# Tuning a nanobody against a streptococcal leucine-rich repeat protein

A phenylalanine sits in a loop of this leucine-rich repeat protein from Streptococcus anginosus, offering its aromatic ring to a binder. Beside it run strands of mixed hydrophobic and polar residues, with acidic side chains in the neighbouring loops.

The target: MPNIEVLGIGFTKIKDIRPLAQLKNLESLNLDYNEISDISALSNLSNLQAVSLEHNQLQDVSALAQKAHLTRLFLSNNPNLDINSLKTLALAELTVNESNIQNLNFLKNNPALTSITMSGNRLTSLAGIEAAKNLTSFTAA

The starting nanobody: QLQLVESGGGLVQAGGSMRLSCAASRNIYIYIMGWHRQAPGKQRELVAKIGKIETKYADSVKGRFTISRDNTKNTVYLQMNSLKVEDTAVYYCAAERFGGEELYWGQGTQVTVSS

Computed backbone of the complex, before any changes:
């Protein structure tokens, strides 16, 4: 089994990432600029610490739930993203620009967040920001 | 065309420190930046590379060298501590489009470590 801890694949037309499920030692995964929508292959990659999936076709990101070591996540430019499917325990830094996010309801499901960048979304209210008890930095331009 | 210009090389005593810089001619956000080195008579080898979230070091430099980047200045650095004579080489900056086929090289800077 491969011992790969750091992997980057980008600027392709890849949609199918099922082979990545075999890479149990992955800690840093960059899949920016592909055509990925289904990330269920990542569900059992328990060593992930940082993941970037910007400029893809993501909707459901529940595969990133419950990862004890995942602290940094980049999801910008996923126009159909269901951000409420993001329910994490350890995530501290989230970047999710340009993804048509309309409200802050997801904050209550991600209690470890300290830094959020979410510019270029569709926010009309800051209701829900009170749920981010650990937040020290918030950008939404 | 992405252009890369290295600086900071020179002569240093074994056990000393040196910092290399690599200035890029445009934004480096989508590139994996790296340092390679080539000692006389040897093949060029990877020293370190850094992407947005990806960092890797050659085993021979782990714990002694640190790669970093400043995207606002389009610059990549290699901090080299605890230098050894075997670190003597021409050091080249490289940029690889993330996941792509494009690879750019600088002209190189000489690092000489004397005993």
């Amino acid at each position: 089994m491969p011992n790969i801890e750091v992997l980057g694949i980008g600027f392709t037309k890849i949609k199918d990432i099922r082979p990545l499920a075999q890479l149990k030692n992955l800690e840093s995964l960059n899949l920016d600029y592909n055509e990925i929508s289904d990330i269920s292959a990542l569900s059992n990659l328990s060593n992930l610490q940082a993941v970037s999936l910007e400029h893809n076709q993501l909707q459901d990101v529940s595969a990133l739930a419950q990862k004890a070591h995942l602290t940094r996540l980049f999801l910008s430019n996923n126009p159909n993203l269901d951000i409420n499917s993001l329910k994490t325990l350890a995530l501290a830094e989230l970047t999710v620009n340009e993804s048509n996010i309309q409200n802050l309801n997801f904050l209550k499901n991600n209690p470890a967040l300290t830094s959020i960048t979410m510019s270029g979304n569709r926010l009309t209210s800051l209701a829900g920001i009170e749920a981010a008890k650990n937040l020290t930095s918030f950008t939404a331009a | 065309q992405l252009q890369l210009v290295e600086s900071g090389g020179g002569l240093v005593q074994a056990g000393g420190s040196m910092r290399l810089s690599c200035a890029a001619s445009r934004n480096i956000y989508i590139y994996i930046m790296g340092w390679h080195r080539q000692a006389p008579g040897k093949q060029r080898e990877l020293v370190a590379k850094i992407g947005k979230i990806e960092t890797k070091y050659a085993d021979s430099v782990k714990g002694r060298f640190t790669i970093s980047r400043d995207n606002t200045k389009n610059t990549v650095y290699l901090q080299m501590n605890s230098l050894k004579v075997e670190d003597t080489a021409v050091y080249y900056c490289a940029a690889e489009r993330f996941g792509g086929e494009e690879l750019y090289w600088g002209q190189g800077t000489q690092v000489t470590v004397s005993s």

Residues are numbered sequentially along each chain, without an antibody numbering scheme. All structures and binding outcomes here are a model's predictions, and none comes from an experiment.

At the start, the nanobody's I30, R97 and F98 gather around that phenylalanine, the target's F11. Binder residues K52, I53 and E54 in CDR2 lie across the strands, while Y29 in CDR1 hydrogen-bonds to the target's own E54. Each candidate is compared with its parent sequence, the best design so far.

## Candidate 1: F98Q

F98Q, in CDR3, makes a poorer predicted binder. The parent's ring rests on target residues G8 through F11, plus N30 and D32, whereas the glutamine version cannot be placed with confidence. Glycines leave the target's backbone exposed, which may suit a flat ring. F98 stays.

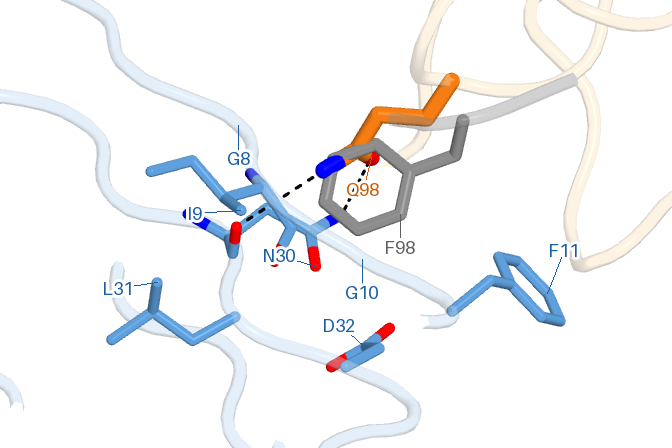
F98Q near target G8, F11 and N30, with the old side chain gray, the new one orange and target residues blue. Throughout, dashed lines are the polar contacts of just the one model drawn; the discussion ignores those that don't recur across predictions.

## Candidate 2: E54F

With E54F in CDR2, the nanobody is more likely to bind, by the model. The glutamate touches target V6 and hydrogen-bonds to N30, while phenylalanine keeps only the V6 contact. A nonpolar partner for that valine is apparently worth more than the lost bond. This becomes the parent sequence.

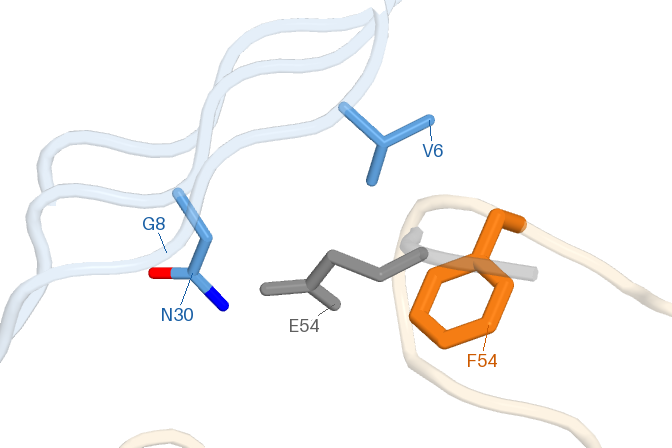
E54F beside target V6, G8 and N30.

## Candidate 3: F54N

F54N gives a far poorer predicted binder. The ring against target V6 is gone, and no reliable complex emerges. Asparagine is short and polar, so it probably covers the valine badly. The parent keeps F54.

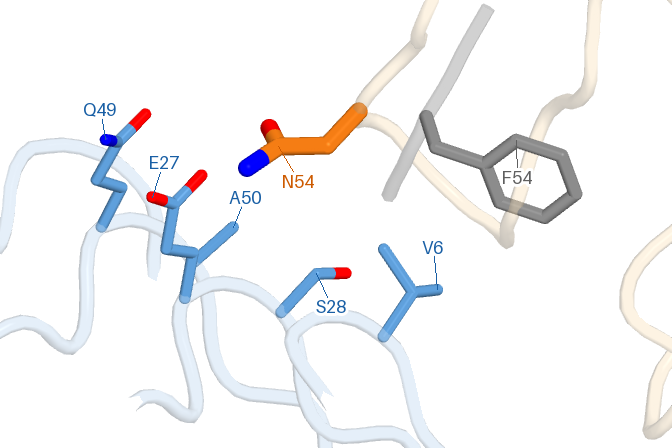
F54N with target V6, S28 and A50.

## Candidate 4: K52R and I53Y

Together, K52R and I53Y make binding far less likely in the model. In the parent, K52 forms salt bridges with target D32 and E54, and I53 nestles among target S28, L29, N30, A50 and F74. The candidate has no dependable pose. Arginine keeps the charge, but both replacements are bulkier and either could crowd the strands. Neither is kept.

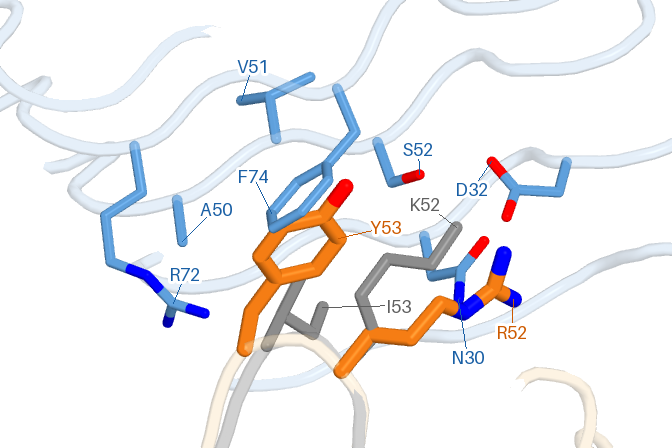
K52R and I53Y laid onto the parent's pose, near target D32, A50 and F74.

## Candidate 5: I53V and E101D

Pairing I53V with E101D yields a better predicted binder. V53 retains the backbone hydrogen bond to target S28 and the packing against A50 and F74, while exchanging L29 and N30 for V51. Binder position 101, in CDR3, makes no lasting contact either way. A neater fit for valine is plausible, but the mutations are not tested apart. Both enter the parent sequence.

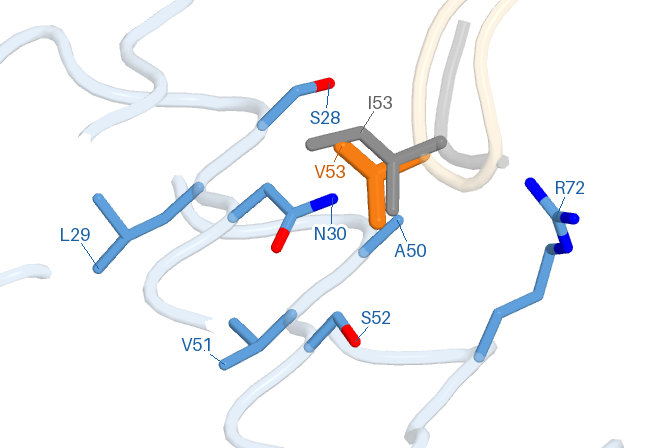
I53V among target S28, A50 and V51.

## Candidate 6: R97F and G99H

The CDR3 pair R97F and G99H is much less likely to bind, by the model. The parent's R97 leans on target F11, and its G99 just grazes G8 and G10. With both replaced, the nanobody's placement becomes uncertain. Losing arginine, losing glycine's flexibility or adding bulk could each be responsible, and the pair is dropped.

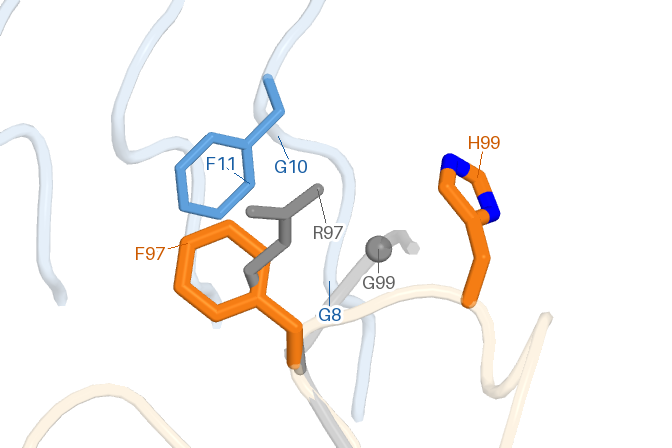
R97F and G99H overlaid on the parent's pose, beside target G8, G10 and F11.

## Candidate 7: F54I and F98L

F54I with F98L leaves predicted binding about the same. I54 still meets target V6, and L98 covers the same residues as the ring it replaces. Aliphatic side chains seem able to stand in for aromatic ones in this background, although opposing effects could be cancelling. The parent is unchanged.

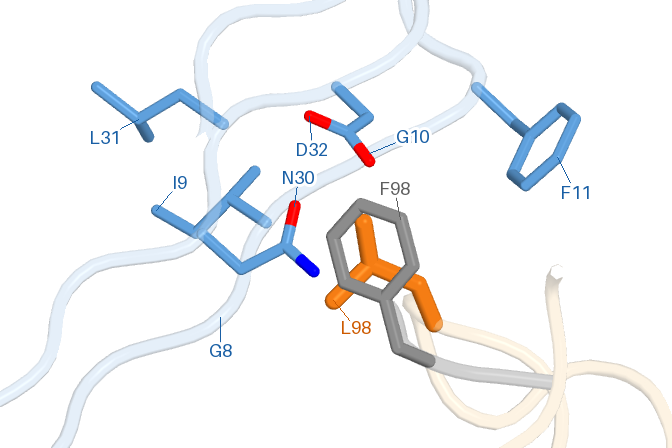
F98L against target G8 through F11, N30 and D32.

## Candidate 8: F98Q

On the current parent, F98Q is about as likely to bind, by the model. Glutamine gives up the ring's contacts with target I9, F11 and D32, but still touches G8 and G10 and hydrogen-bonds to N30, including its backbone. The contrast with candidate 1 suggests that the intervening mutations help hold the nanobody where those bonds can compensate. F98 is retained.

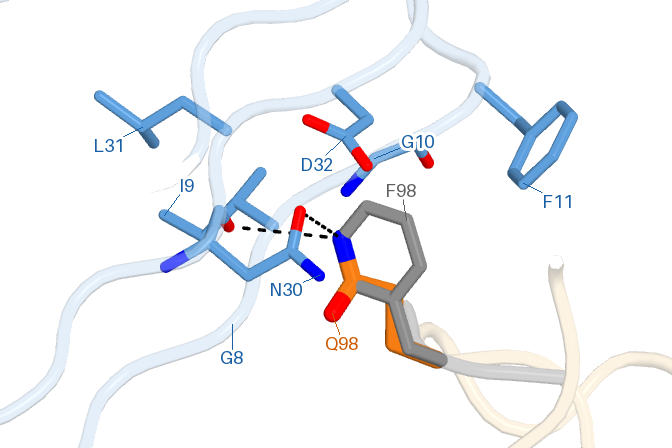
F98Q near target G8, G10 and N30.

## Candidate 9: G99D

G99D produces a far better predicted binder. Where glycine only brushes target G8 and G10, aspartate rests against I9. No salt bridge or hydrogen bond appears, so the contacts hardly explain a gain this large. Aspartate may steady the shape of CDR3. D99 joins the parent sequence.

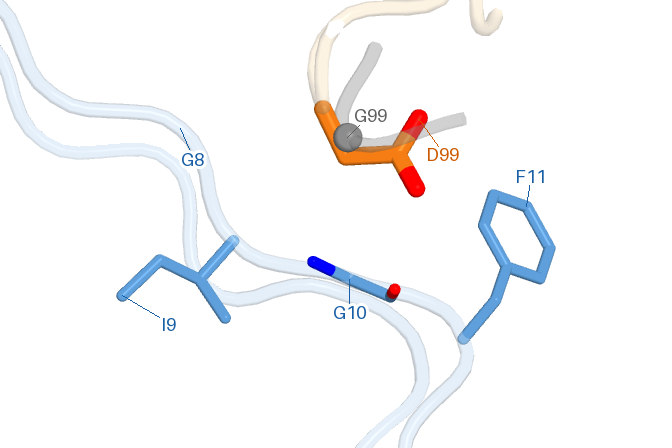
G99D alongside target G8, I9 and G10.

## Candidate 10: F98L

F98L alone makes this parent less likely to bind, by the model. Leucine keeps target G8, G10, F11 and N30 but loses I9 and D32, and the binder's D99 moves from I9 to F11. Since leucine is tolerated in candidate 7, its cost seems to depend on context, perhaps on how D99 is seated. The phenylalanine stays.

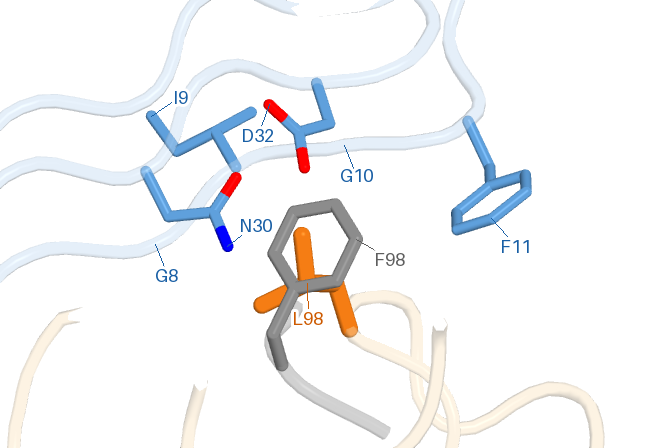
F98L with target I9, F11 and D32.

## Candidate 11: Y29P and K52F

Combining Y29P and K52F results in a much poorer predicted binder. Both original side chains engage target E54, one through a hydrogen bond and the other through a salt bridge. Neither replacement can do so, and the model finds no convincing arrangement. Proline might also distort CDR1, so the blame cannot be assigned. Both are discarded.

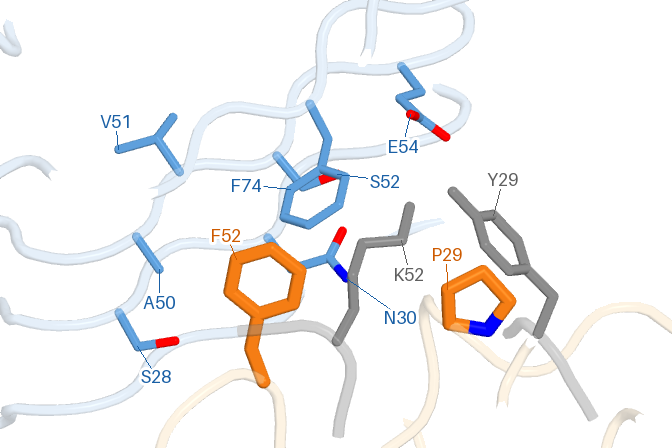
Y29P and K52F near target S52, E54 and F74.

## Candidate 12: D99S

By the model, D99S is far less likely to bind. The pose shifts, with serine leaving target I9 to hydrogen-bond to the backbone of E5 and V6. The binder's Y29 trades target E54 for F11 and D32, its K52 loses a backbone hydrogen bond to R72, and its V53 loses V51. The new bonds seem a poor exchange for the original fit, and D99 remains.

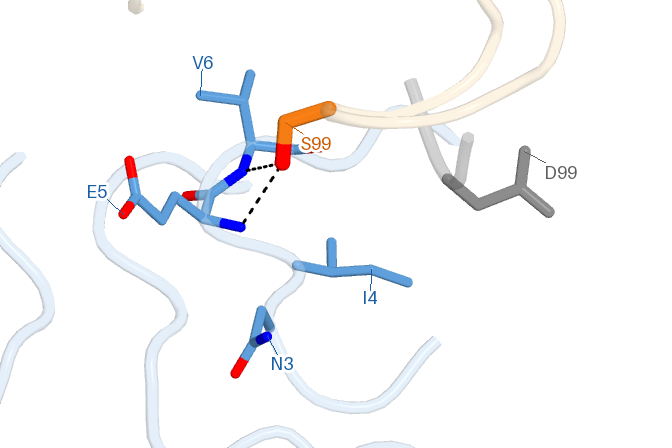
D99S near target E5 and V6, with the old binder laid onto the new pose.

## Candidate 13: R97P

R97P is a far poorer predicted binder. Arginine lies against target F11, but proline finds no stable contact, and the binder's D99 again slips from I9 to F11. Proline's restricted backbone may reshape CDR3 on top of the lost packing. The parent keeps R97.

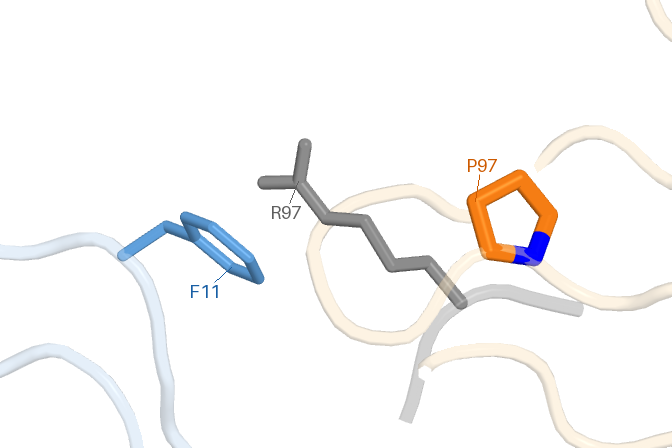
R97P beside target F11.

## Candidate 14: K52V

K52V sharply lowers the modelled likelihood of binding. Lysine packs against target F74, hydrogen-bonds to target S52 and pairs its charge with target D32 and E54. Valine has neither the reach nor the charge, which probably explains why no trustworthy pose results. K52 stays.

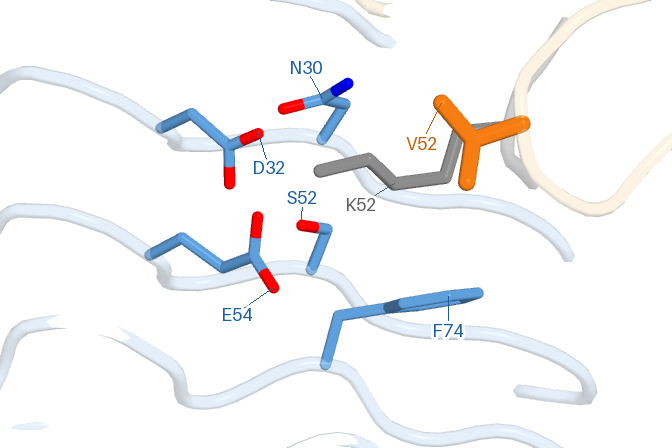
K52V placed on the parent's pose, near target D32, S52, E54 and F74.

## Candidate 15: K52W

With K52W, the nanobody is a much poorer predicted binder. Tryptophan offers ample surface for target F74 but cannot replace lysine's salt bridges, and the model fails to settle on a complex. Size seems no substitute for a well-placed charge, and the mutation is set aside.

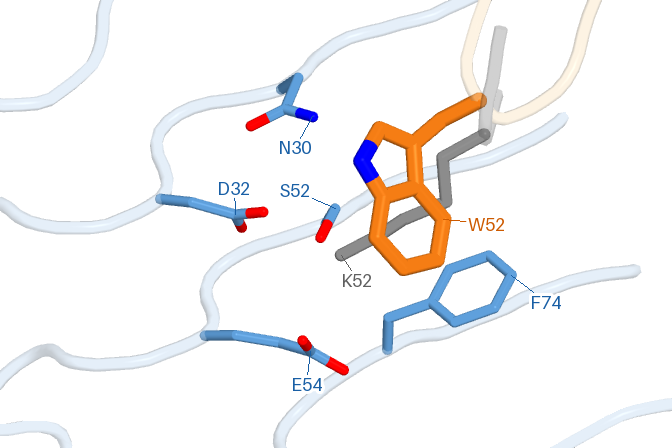
K52W among target D32, E54 and F74.

## Candidate 16: V53Q and D99F

V53Q plus D99F leaves the nanobody far less likely to bind, by the model. Glutamine brings a polar group where valine meets target A50, V51 and F74, and phenylalanine adds bulk where aspartate meets I9. No pose is well supported, and either change could be the cause. Neither is carried forward.

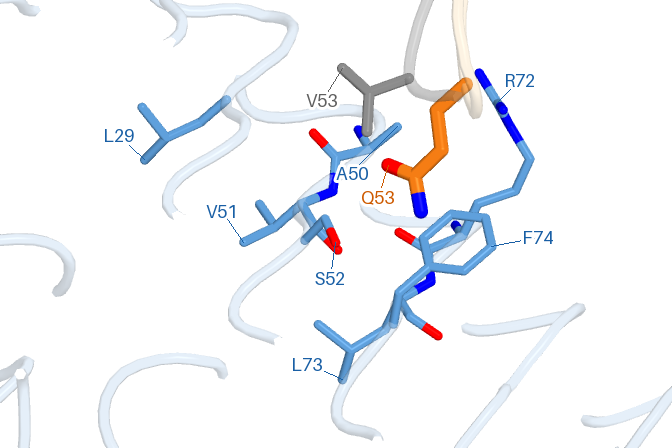
V53Q superimposed on the parent's pose, near target A50, V51 and F74.

## The best design: I53V, E54F, G99D and E101D

Candidate 9 is the best overall, a far better predicted binder than the start, with a confidently modelled interface.

Its sequence: QLQLVESGGGLVQAGGSMRLSCAASRNIYIYIMGWHRQAPGKQRELVAKIGKVFTKYADSVKGRFTISRDNTKNTVYLQMNSLKVEDTAVYYCAAERFDGDELYWGQGTQVTVSS

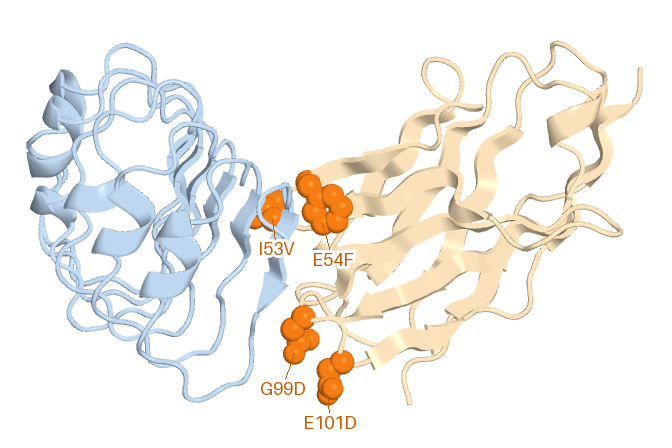
The final complex, with the target pale blue, the binder pale orange and side chains that differ from the start as orange spheres.

## What this target wants

In CDR2, the predictions favor lysine at binder position 52, reaching the target's acidic D32 and E54. Next to it they favor hydrophobic residues: valine at 53 against the strands, adopted together with D101, and phenylalanine at 54 over target V6, where isoleucine may also serve.

In CDR3, they favor R97 on target F11, F98 across the G8 to F11 stretch, and D99 against I9. Position 98 accepts leucine or glutamine in some backgrounds, but neither improves on the ring. The binder's Y29 and I30 complete the interface at target E54 and F11, though neither is tested alone.

The predictions argue against hydrophobic replacements for K52, asparagine at 54, proline at 97 and serine at 99. Larger or polar residues at 53 and rings at 99 also look risky, although that evidence comes only from paired mutations.